# Fitting a nanobody to a DUF192 protein

An asparagine sits on a loop of our target, a DUF192 domain-containing protein from Pseudomonadota, just where the starting nanobody's CDR1 and CDR3 loops both reach it.

Target sequence: MRLKHLGIIFLSIYSAFGFAEIDCAEDYSYDKNSKSCVKFLTSDSDRKKGLMFKKELKPNHELHFLWKNEQLRCMWMKNTSIPIDILFIDQDKELVLEKGIPYSKERICHEAIIVVEANRGELSKKFGLNYQ

Starting nanobody: QVQLQESGGGLVQAGGSLRLSCAASGSTLNFPILGWYRQAPGKLRELVAAIFSNGELYYADSVKGRFTISRDNAKNTVYLQMNSLKAEDTAVYYCNAVDILVGKVIFYWGQGTQVTVSS

Every structure and outcome here comes from computation, with no assay behind it. Numbering runs sequentially along each chain, without an antibody scheme. Each round alters the reference, the best design so far, and only improvements carry forward.

## Round 1: G103Y

In CDR3, Gly103 forms a backbone-to-backbone hydrogen bond with the target's Lys126. What does G103Y do to engagement?

It is predicted to weaken it. Tyrosine loses the bond and only grazes target Lys126 and Phe127, while binder Ile100 leaves target Ile114. Glycine's smallness probably lets the backbones meet.

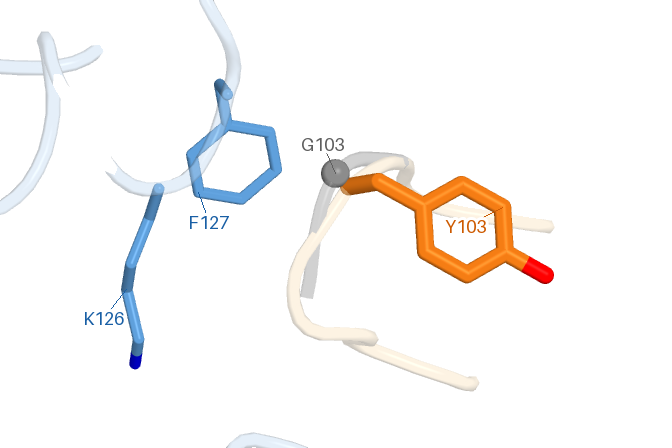
G103Y is shown with the old residue in gray, the new in orange, and target Lys126 and Phe127 in blue. In every panel, a dashed line is a polar contact in that particular model; the text counts only contacts that most of the models share.

## Round 2: F107Q

Phe107 of CDR3 rests against target Ile89, Gln91 and Ile113. How does the F107Q variant bind?

It is predicted to bind far more weakly than the reference. No reliable pose emerges, but a polar amide is plausibly a poor partner for isoleucines.

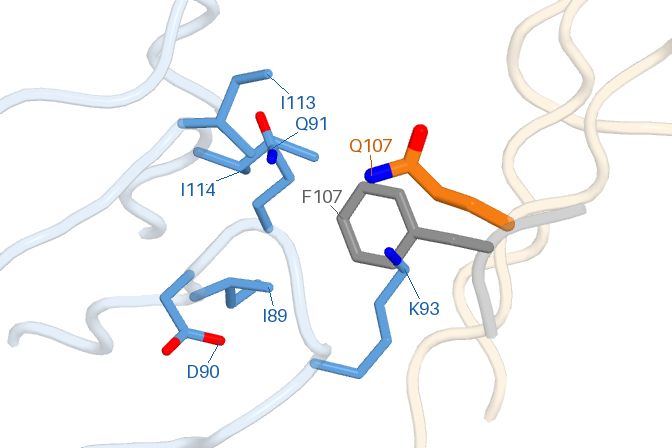
F107Q is shown with target Ile89, Gln91, Ile113 and their neighbors.

## Round 3: V102Q

Val102 of CDR3 touches target Ser34, Lys35 and Lys126. Does V102Q make a better or worse binder?

A better one, by prediction, and it becomes the reference. Glutamine stays against both lysines and hydrogen-bonds to Ser34's backbone, suggesting that this polar patch suits an amide. Elsewhere, binder Glu46 gains a salt bridge to target Lys68, though binder Ile100 leaves target Ile114.

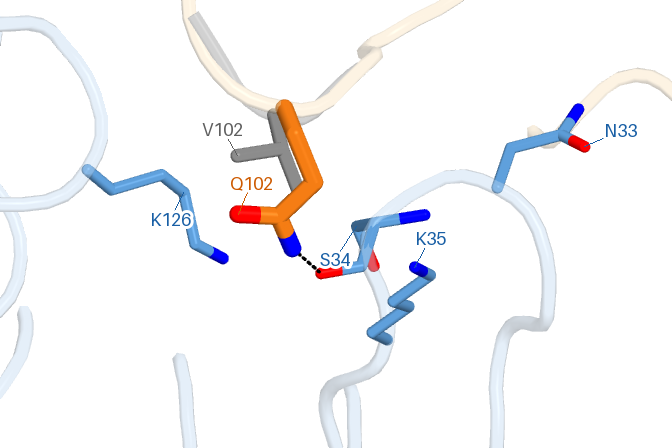
V102Q is shown with target Asn33, Ser34, Lys35 and Lys126.

## Round 4: N30R and Y58R

Asn30 of CDR1 makes a backbone hydrogen bond to target Asn33, and Tyr58 of CDR2 touches target Thr42. How do N30R and Y58R affect engagement?

Expect much weaker engagement. The nanobody sits differently, with Arg30 lacking a steady partner and Arg58 meeting target Gly128. Added positive charge may suit this lysine-rich site poorly, but neither replacement can be blamed alone.

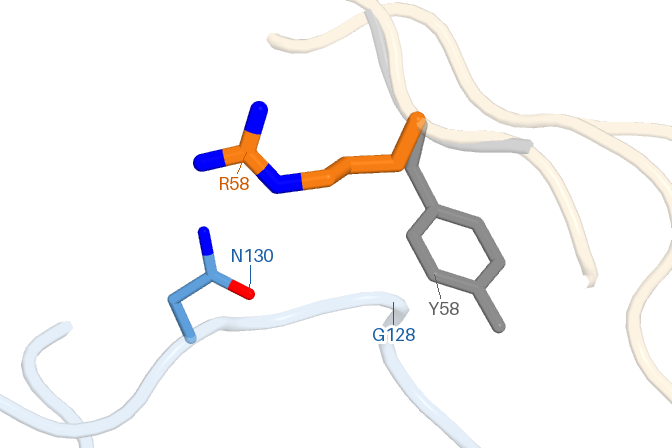
Y58R is shown near target Gly128 and Asn130, with the old binder overlaid on the new pose.

## Round 5: Q102R and G103K

Binder Gln102 bonds to target Ser34 and touches Lys35 and Lys126, while binder Gly103 holds Lys126's backbone. How does a variant with Q102R and G103K bind?

Modelled binding is far weaker. Both new residues merely brush the target, and binder Asp99 loses its hydrogen bond to target Asn33, which binder Leu101 also leaves. Repulsion from the lysines and the loss of glycine could each contribute.

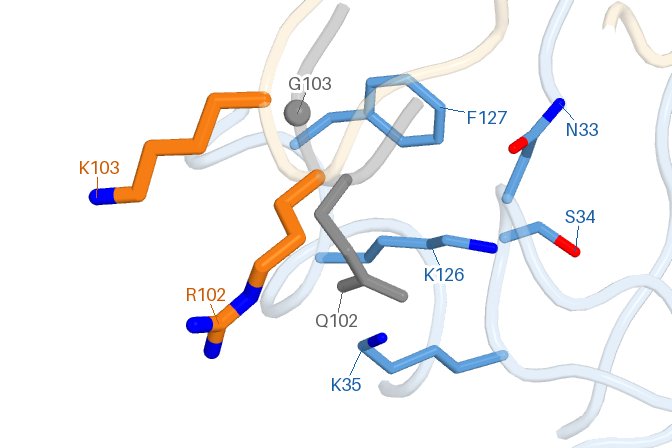
Q102R and G103K are shown with target Asn33, Ser34, Lys35, Lys126 and Phe127.

## Round 6: I100V

Ile100 of CDR3 pairs its backbone with target Ser34 and leans on His64. Is the binder better or worse with I100V?

Much worse, in the prediction. Valine keeps only glancing contacts, and binder Gln102 loses its hold on target Ser34 and Lys35. Isoleucine's extra carbon may help seat the whole loop.

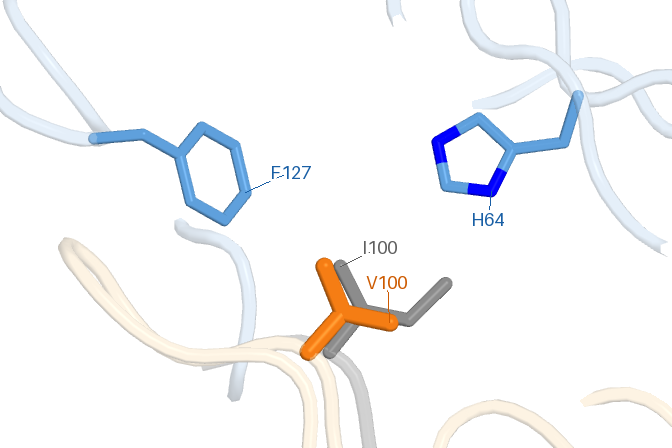
I100V is shown with target His64 and Phe127.

## Round 7: F107V

Binder Phe107 covers target Ile89, Gln91 and Ile113. What follows for engagement from F107V?

Computed engagement falls sharply. The nanobody cannot be placed with confidence, which suggests that a small hydrophobic side chain cannot stand in for the ring.

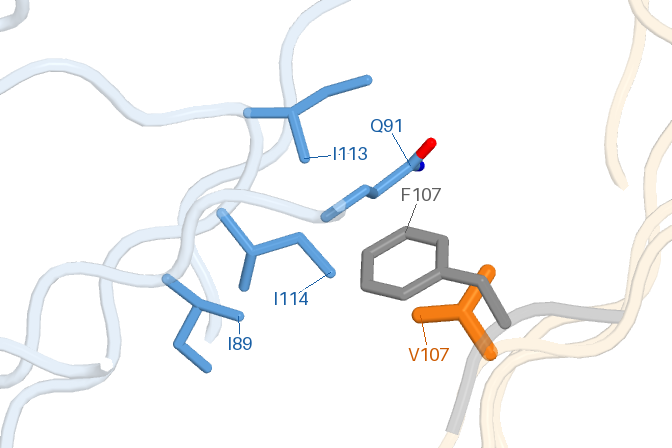
F107V is shown with target Ile89, Gln91, Ile113 and Ile114.

## Round 8: D99T and K104I

In CDR3, Asp99 hydrogen-bonds to target Asn33, and Lys104 skims target Phe127. How does binding compare after D99T and K104I?

It is expected to be far weaker. Losing aspartate's bond may matter, but with paired replacements and no dependable pose, the cause stays open.

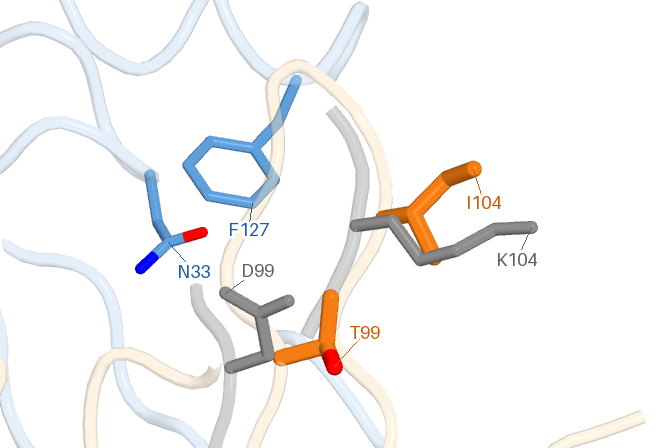
D99T and K104I are shown with target Asn33 and Phe127.

## Round 9: L101V

Leu101 of CDR3 lies against target Asn33. Does L101V help or harm the binder?

The prediction is a much worse binder. Valine hardly reaches Asn33, and binder Gln102 loses target Ser34, Lys35 and Lys126. A shorter side chain that branches beside the backbone may distort the loop.

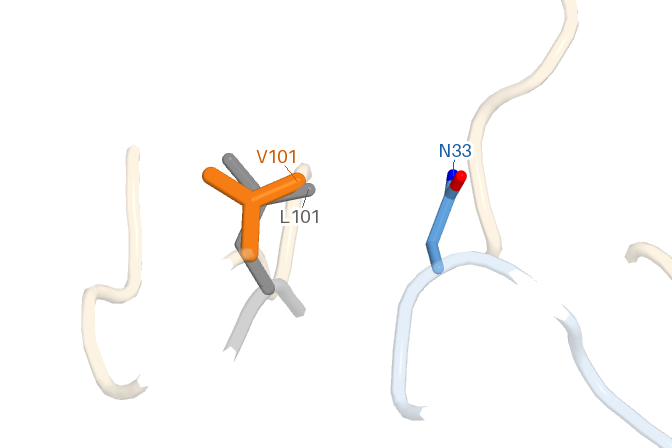
L101V is shown with target Asn33.

## Round 10: F52Y

Phe52 of CDR2 sits against target Phe40, Thr42 and Leu66. What does F52Y mean for engagement?

Much weaker engagement is predicted. Tyrosine keeps those partners, and binder Glu56 gains a hydrogen bond to Thr42, but binder Ile33, Leu47 and Tyr58 lose contacts with the same patch. Accommodating the hydroxyl perhaps displaces them.

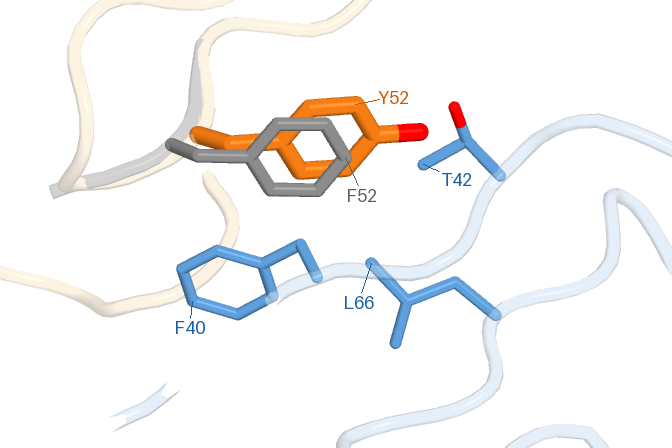
F52Y is shown with target Phe40, Thr42 and Leu66.

## Round 11: P32Q and V98P

Pro32 of CDR1 touches target Asp31, and Val98 of CDR3 grazes target Ile114. How does the variant with P32Q and V98P bind?

Far more weakly, as modelled. Gln32 meets target Asp31 and Phe40, Pro98 settles against Ile114, and CDR3 gains further contacts. However, binder Ile33 leaves Phe40, binder Tyr37 leaves target Ile113, and binder Glu46 loses its salt bridge. These losses may outweigh the gains, though neither replacement is tested alone.

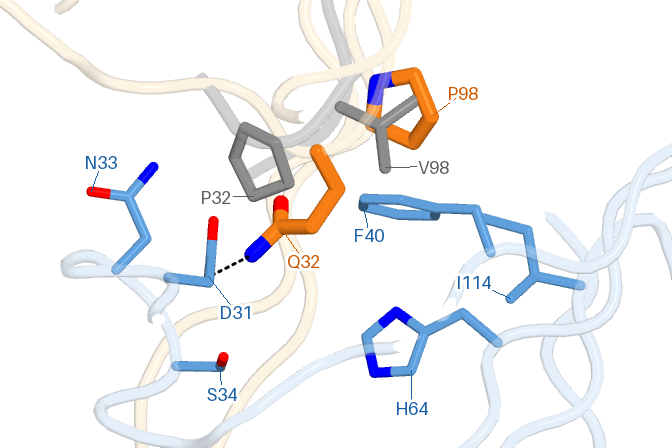
P32Q and V98P are shown with target Asp31, Phe40, Ile114 and their neighbors.

## Round 12: F52R and L101I

Binder Phe52 contacts target Phe40, Thr42 and Leu66, while binder Leu101 contacts target Asn33. Do F52R and L101I give a better or worse binder?

A worse one is expected. In an altered pose, Arg52 forms a salt bridge with target Glu94, bonds to Leu95's backbone and touches Leu129, while Ile101 has no stable partner. The original hydrophobic patch may disfavor a charge, although L101I could also contribute.

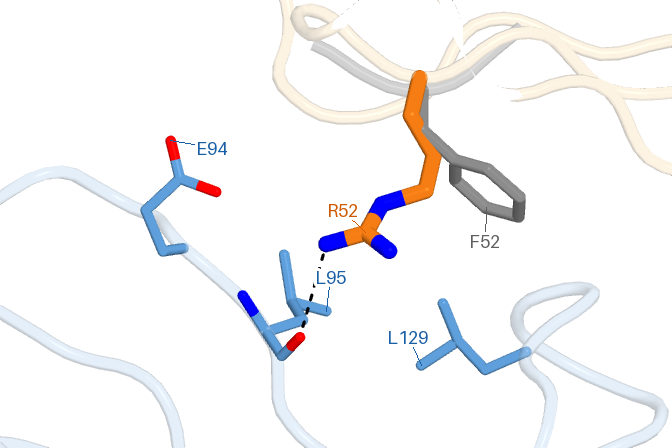
F52R is shown with target Glu94, Leu95 and Leu129, with the old binder overlaid on the new pose.

## Round 13: N30D and F52L

Binder Asn30 has its backbone bond to target Asn33, and binder Phe52 spans target Phe40, Thr42 and Leu66. What happens to engagement with N30D and F52L?

Predicted engagement strengthens, so both join the reference. Asp30 keeps the bond, Leu52 touches only Phe40, and binder Ile33 gains target Ile114. Aspartate may complement nearby target Lys32, and leucine may leave its neighbors more room, but the credit cannot be divided.

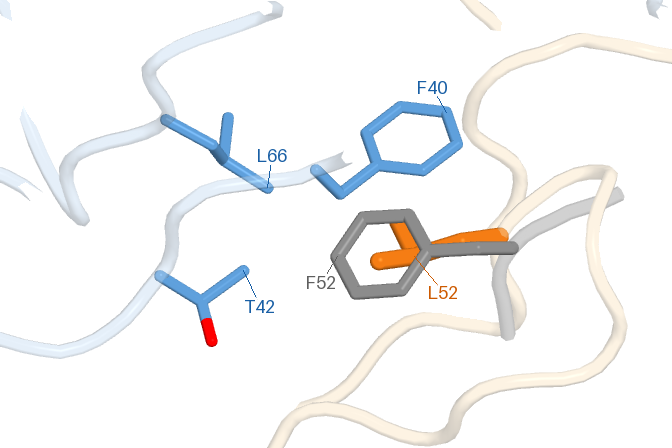
F52L is shown with target Phe40, Thr42 and Leu66.

## Round 14: F107L

Binder Phe107 still lies on target Ile89, Gln91 and Ile113. How does the F107L variant compare?

Its computed binding is far weaker. Leucine touches target Gln91 and Lys93 but misses both isoleucines. Among other losses, binder Trp109 no longer hydrogen-bonds to Gln91. Taken with glutamine and valine, this suggests that the patch needs a broad, flat ring.

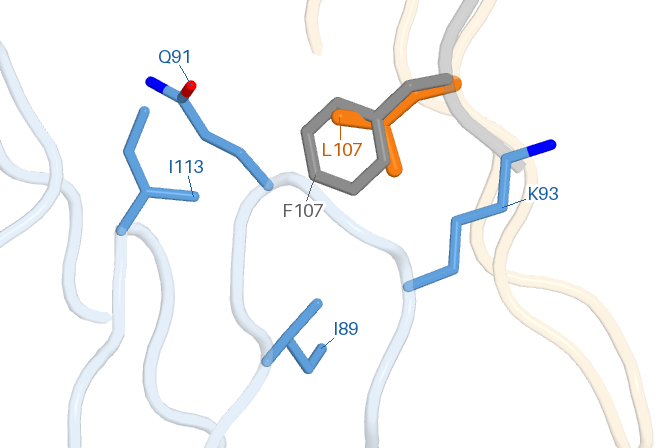
F107L is shown with target Ile89, Gln91, Lys93 and Ile113.

## Round 15: Y58S and L101R

Binder Tyr58 touches target Thr42, and binder Leu101 touches target Asn33. Would you judge the binder better or worse with Y58S and L101R?

It is predicted to be worse. Both new residues make only faint contact, CDR3 loses its hydrogen bonds to target Ser34, and binder Glu46 loses its salt bridge. Either serine's short reach or arginine's charge could be responsible.

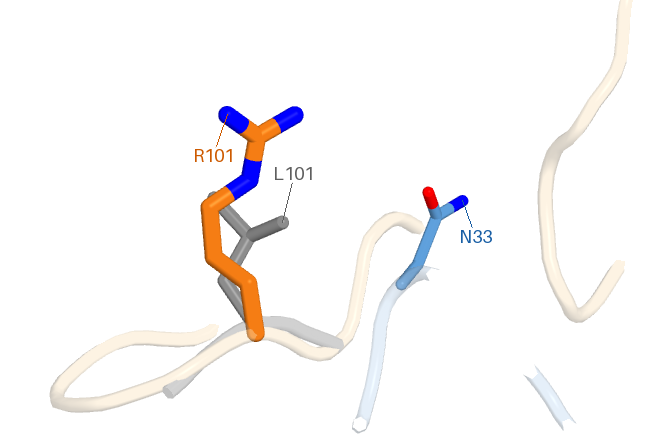
L101R is shown with target Asn33.

## Round 16: L52S

Binder Leu52 leans on target Phe40. How does L52S change engagement?

Expect a large drop. Serine still touches Phe40, but binder Asn54 shifts to target Ser29 as binder Glu56 moves onto Phe40, and CDR3 loses contacts with target His64 and Asn33. As with tyrosine and arginine, polarity seems unwelcome here.

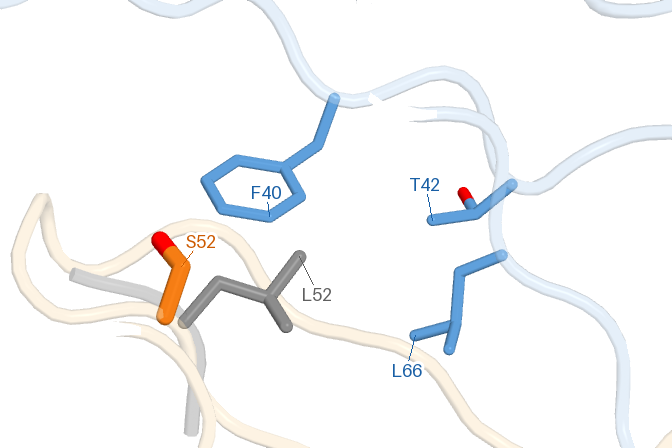
L52S is shown with target Phe40, Thr42 and Leu66.

## Round 17: L101M

Binder Leu101 rests on target Asn33. How does the L101M variant bind?

It is predicted to bind about as the reference does, so leucine stays. Methionine lightly brushes target Asn33, Ser34 and Phe127, and binder Asp30 loses its backbone bond to Asn33. The contacts do not explain this tolerance, though methionine, like leucine, avoids branching beside the backbone.

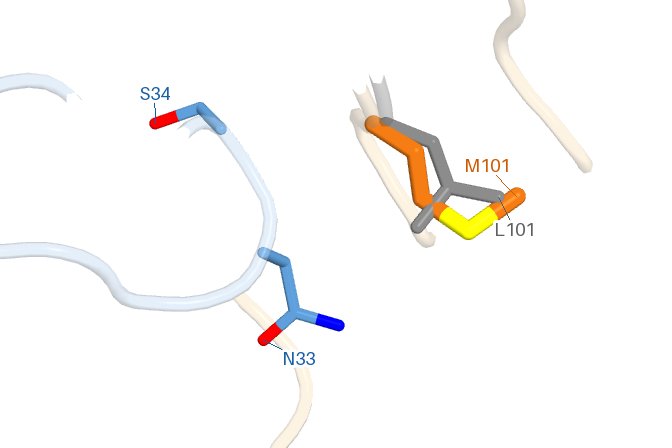
L101M is shown with target Asn33 and Ser34.

## Round 18: P32T

In the current reference, binder Pro32 touches target Asn33. Does P32T make a better or worse binder?

A better one, as computed, and it becomes the reference. Threonine lies against target Phe40, although binder Gln102 loses its bond to target Ser34 and its contact with Lys126. A freer backbone may help CDR1 settle against the ring.

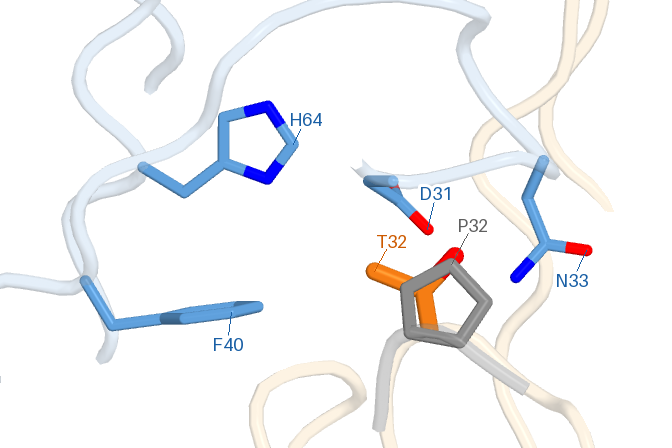
P32T is shown with target Asp31, Asn33, Phe40 and His64.

## What this target asks of a binder

The best design carries N30D, P32T, F52L and V102Q. It is predicted to bind far better than the starting nanobody, with a confidently modelled interface.

Final nanobody: QVQLQESGGGLVQAGGSLRLSCAASGSTLDFTILGWYRQAPGKLRELVAAILSNGELYYADSVKGRFTISRDNAKNTVYLQMNSLKAEDTAVYYCNAVDILQGKVIFYWGQGTQVTVSS

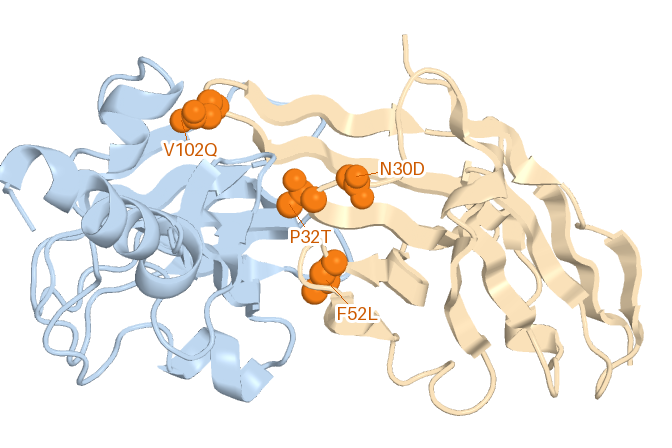
The whole final complex is shown with the target pale blue, the binder pale orange, and side chains that differ from the start as orange spheres.

In CDR3, the predictions favor keeping Phe107's ring over target Ile89 and Ile113, Ile100 against target Ser34 and His64, and Gly103 at the backbone of target Lys126. Binder position 101 accepts leucine or methionine, and position 102 prefers neutral, polar glutamine beside target Lys35.

Around target Phe40, they favor threonine at binder position 32 and a nonpolar side chain at 52. Acidic residues complement the target's lysines: in the final model, binder Asp30 pairs with target Lys32, and framework Glu46 with target Lys68. The benefit of Asp30, however, is seen only together with Leu52.

The predictions argue against removing the binder's ring at 107, shortening 100 or 101 to valine, putting a bulky residue at 103, or making 52 polar. Added arginine or lysine also deserves caution, since every such variant fares worse, though each involves paired replacements.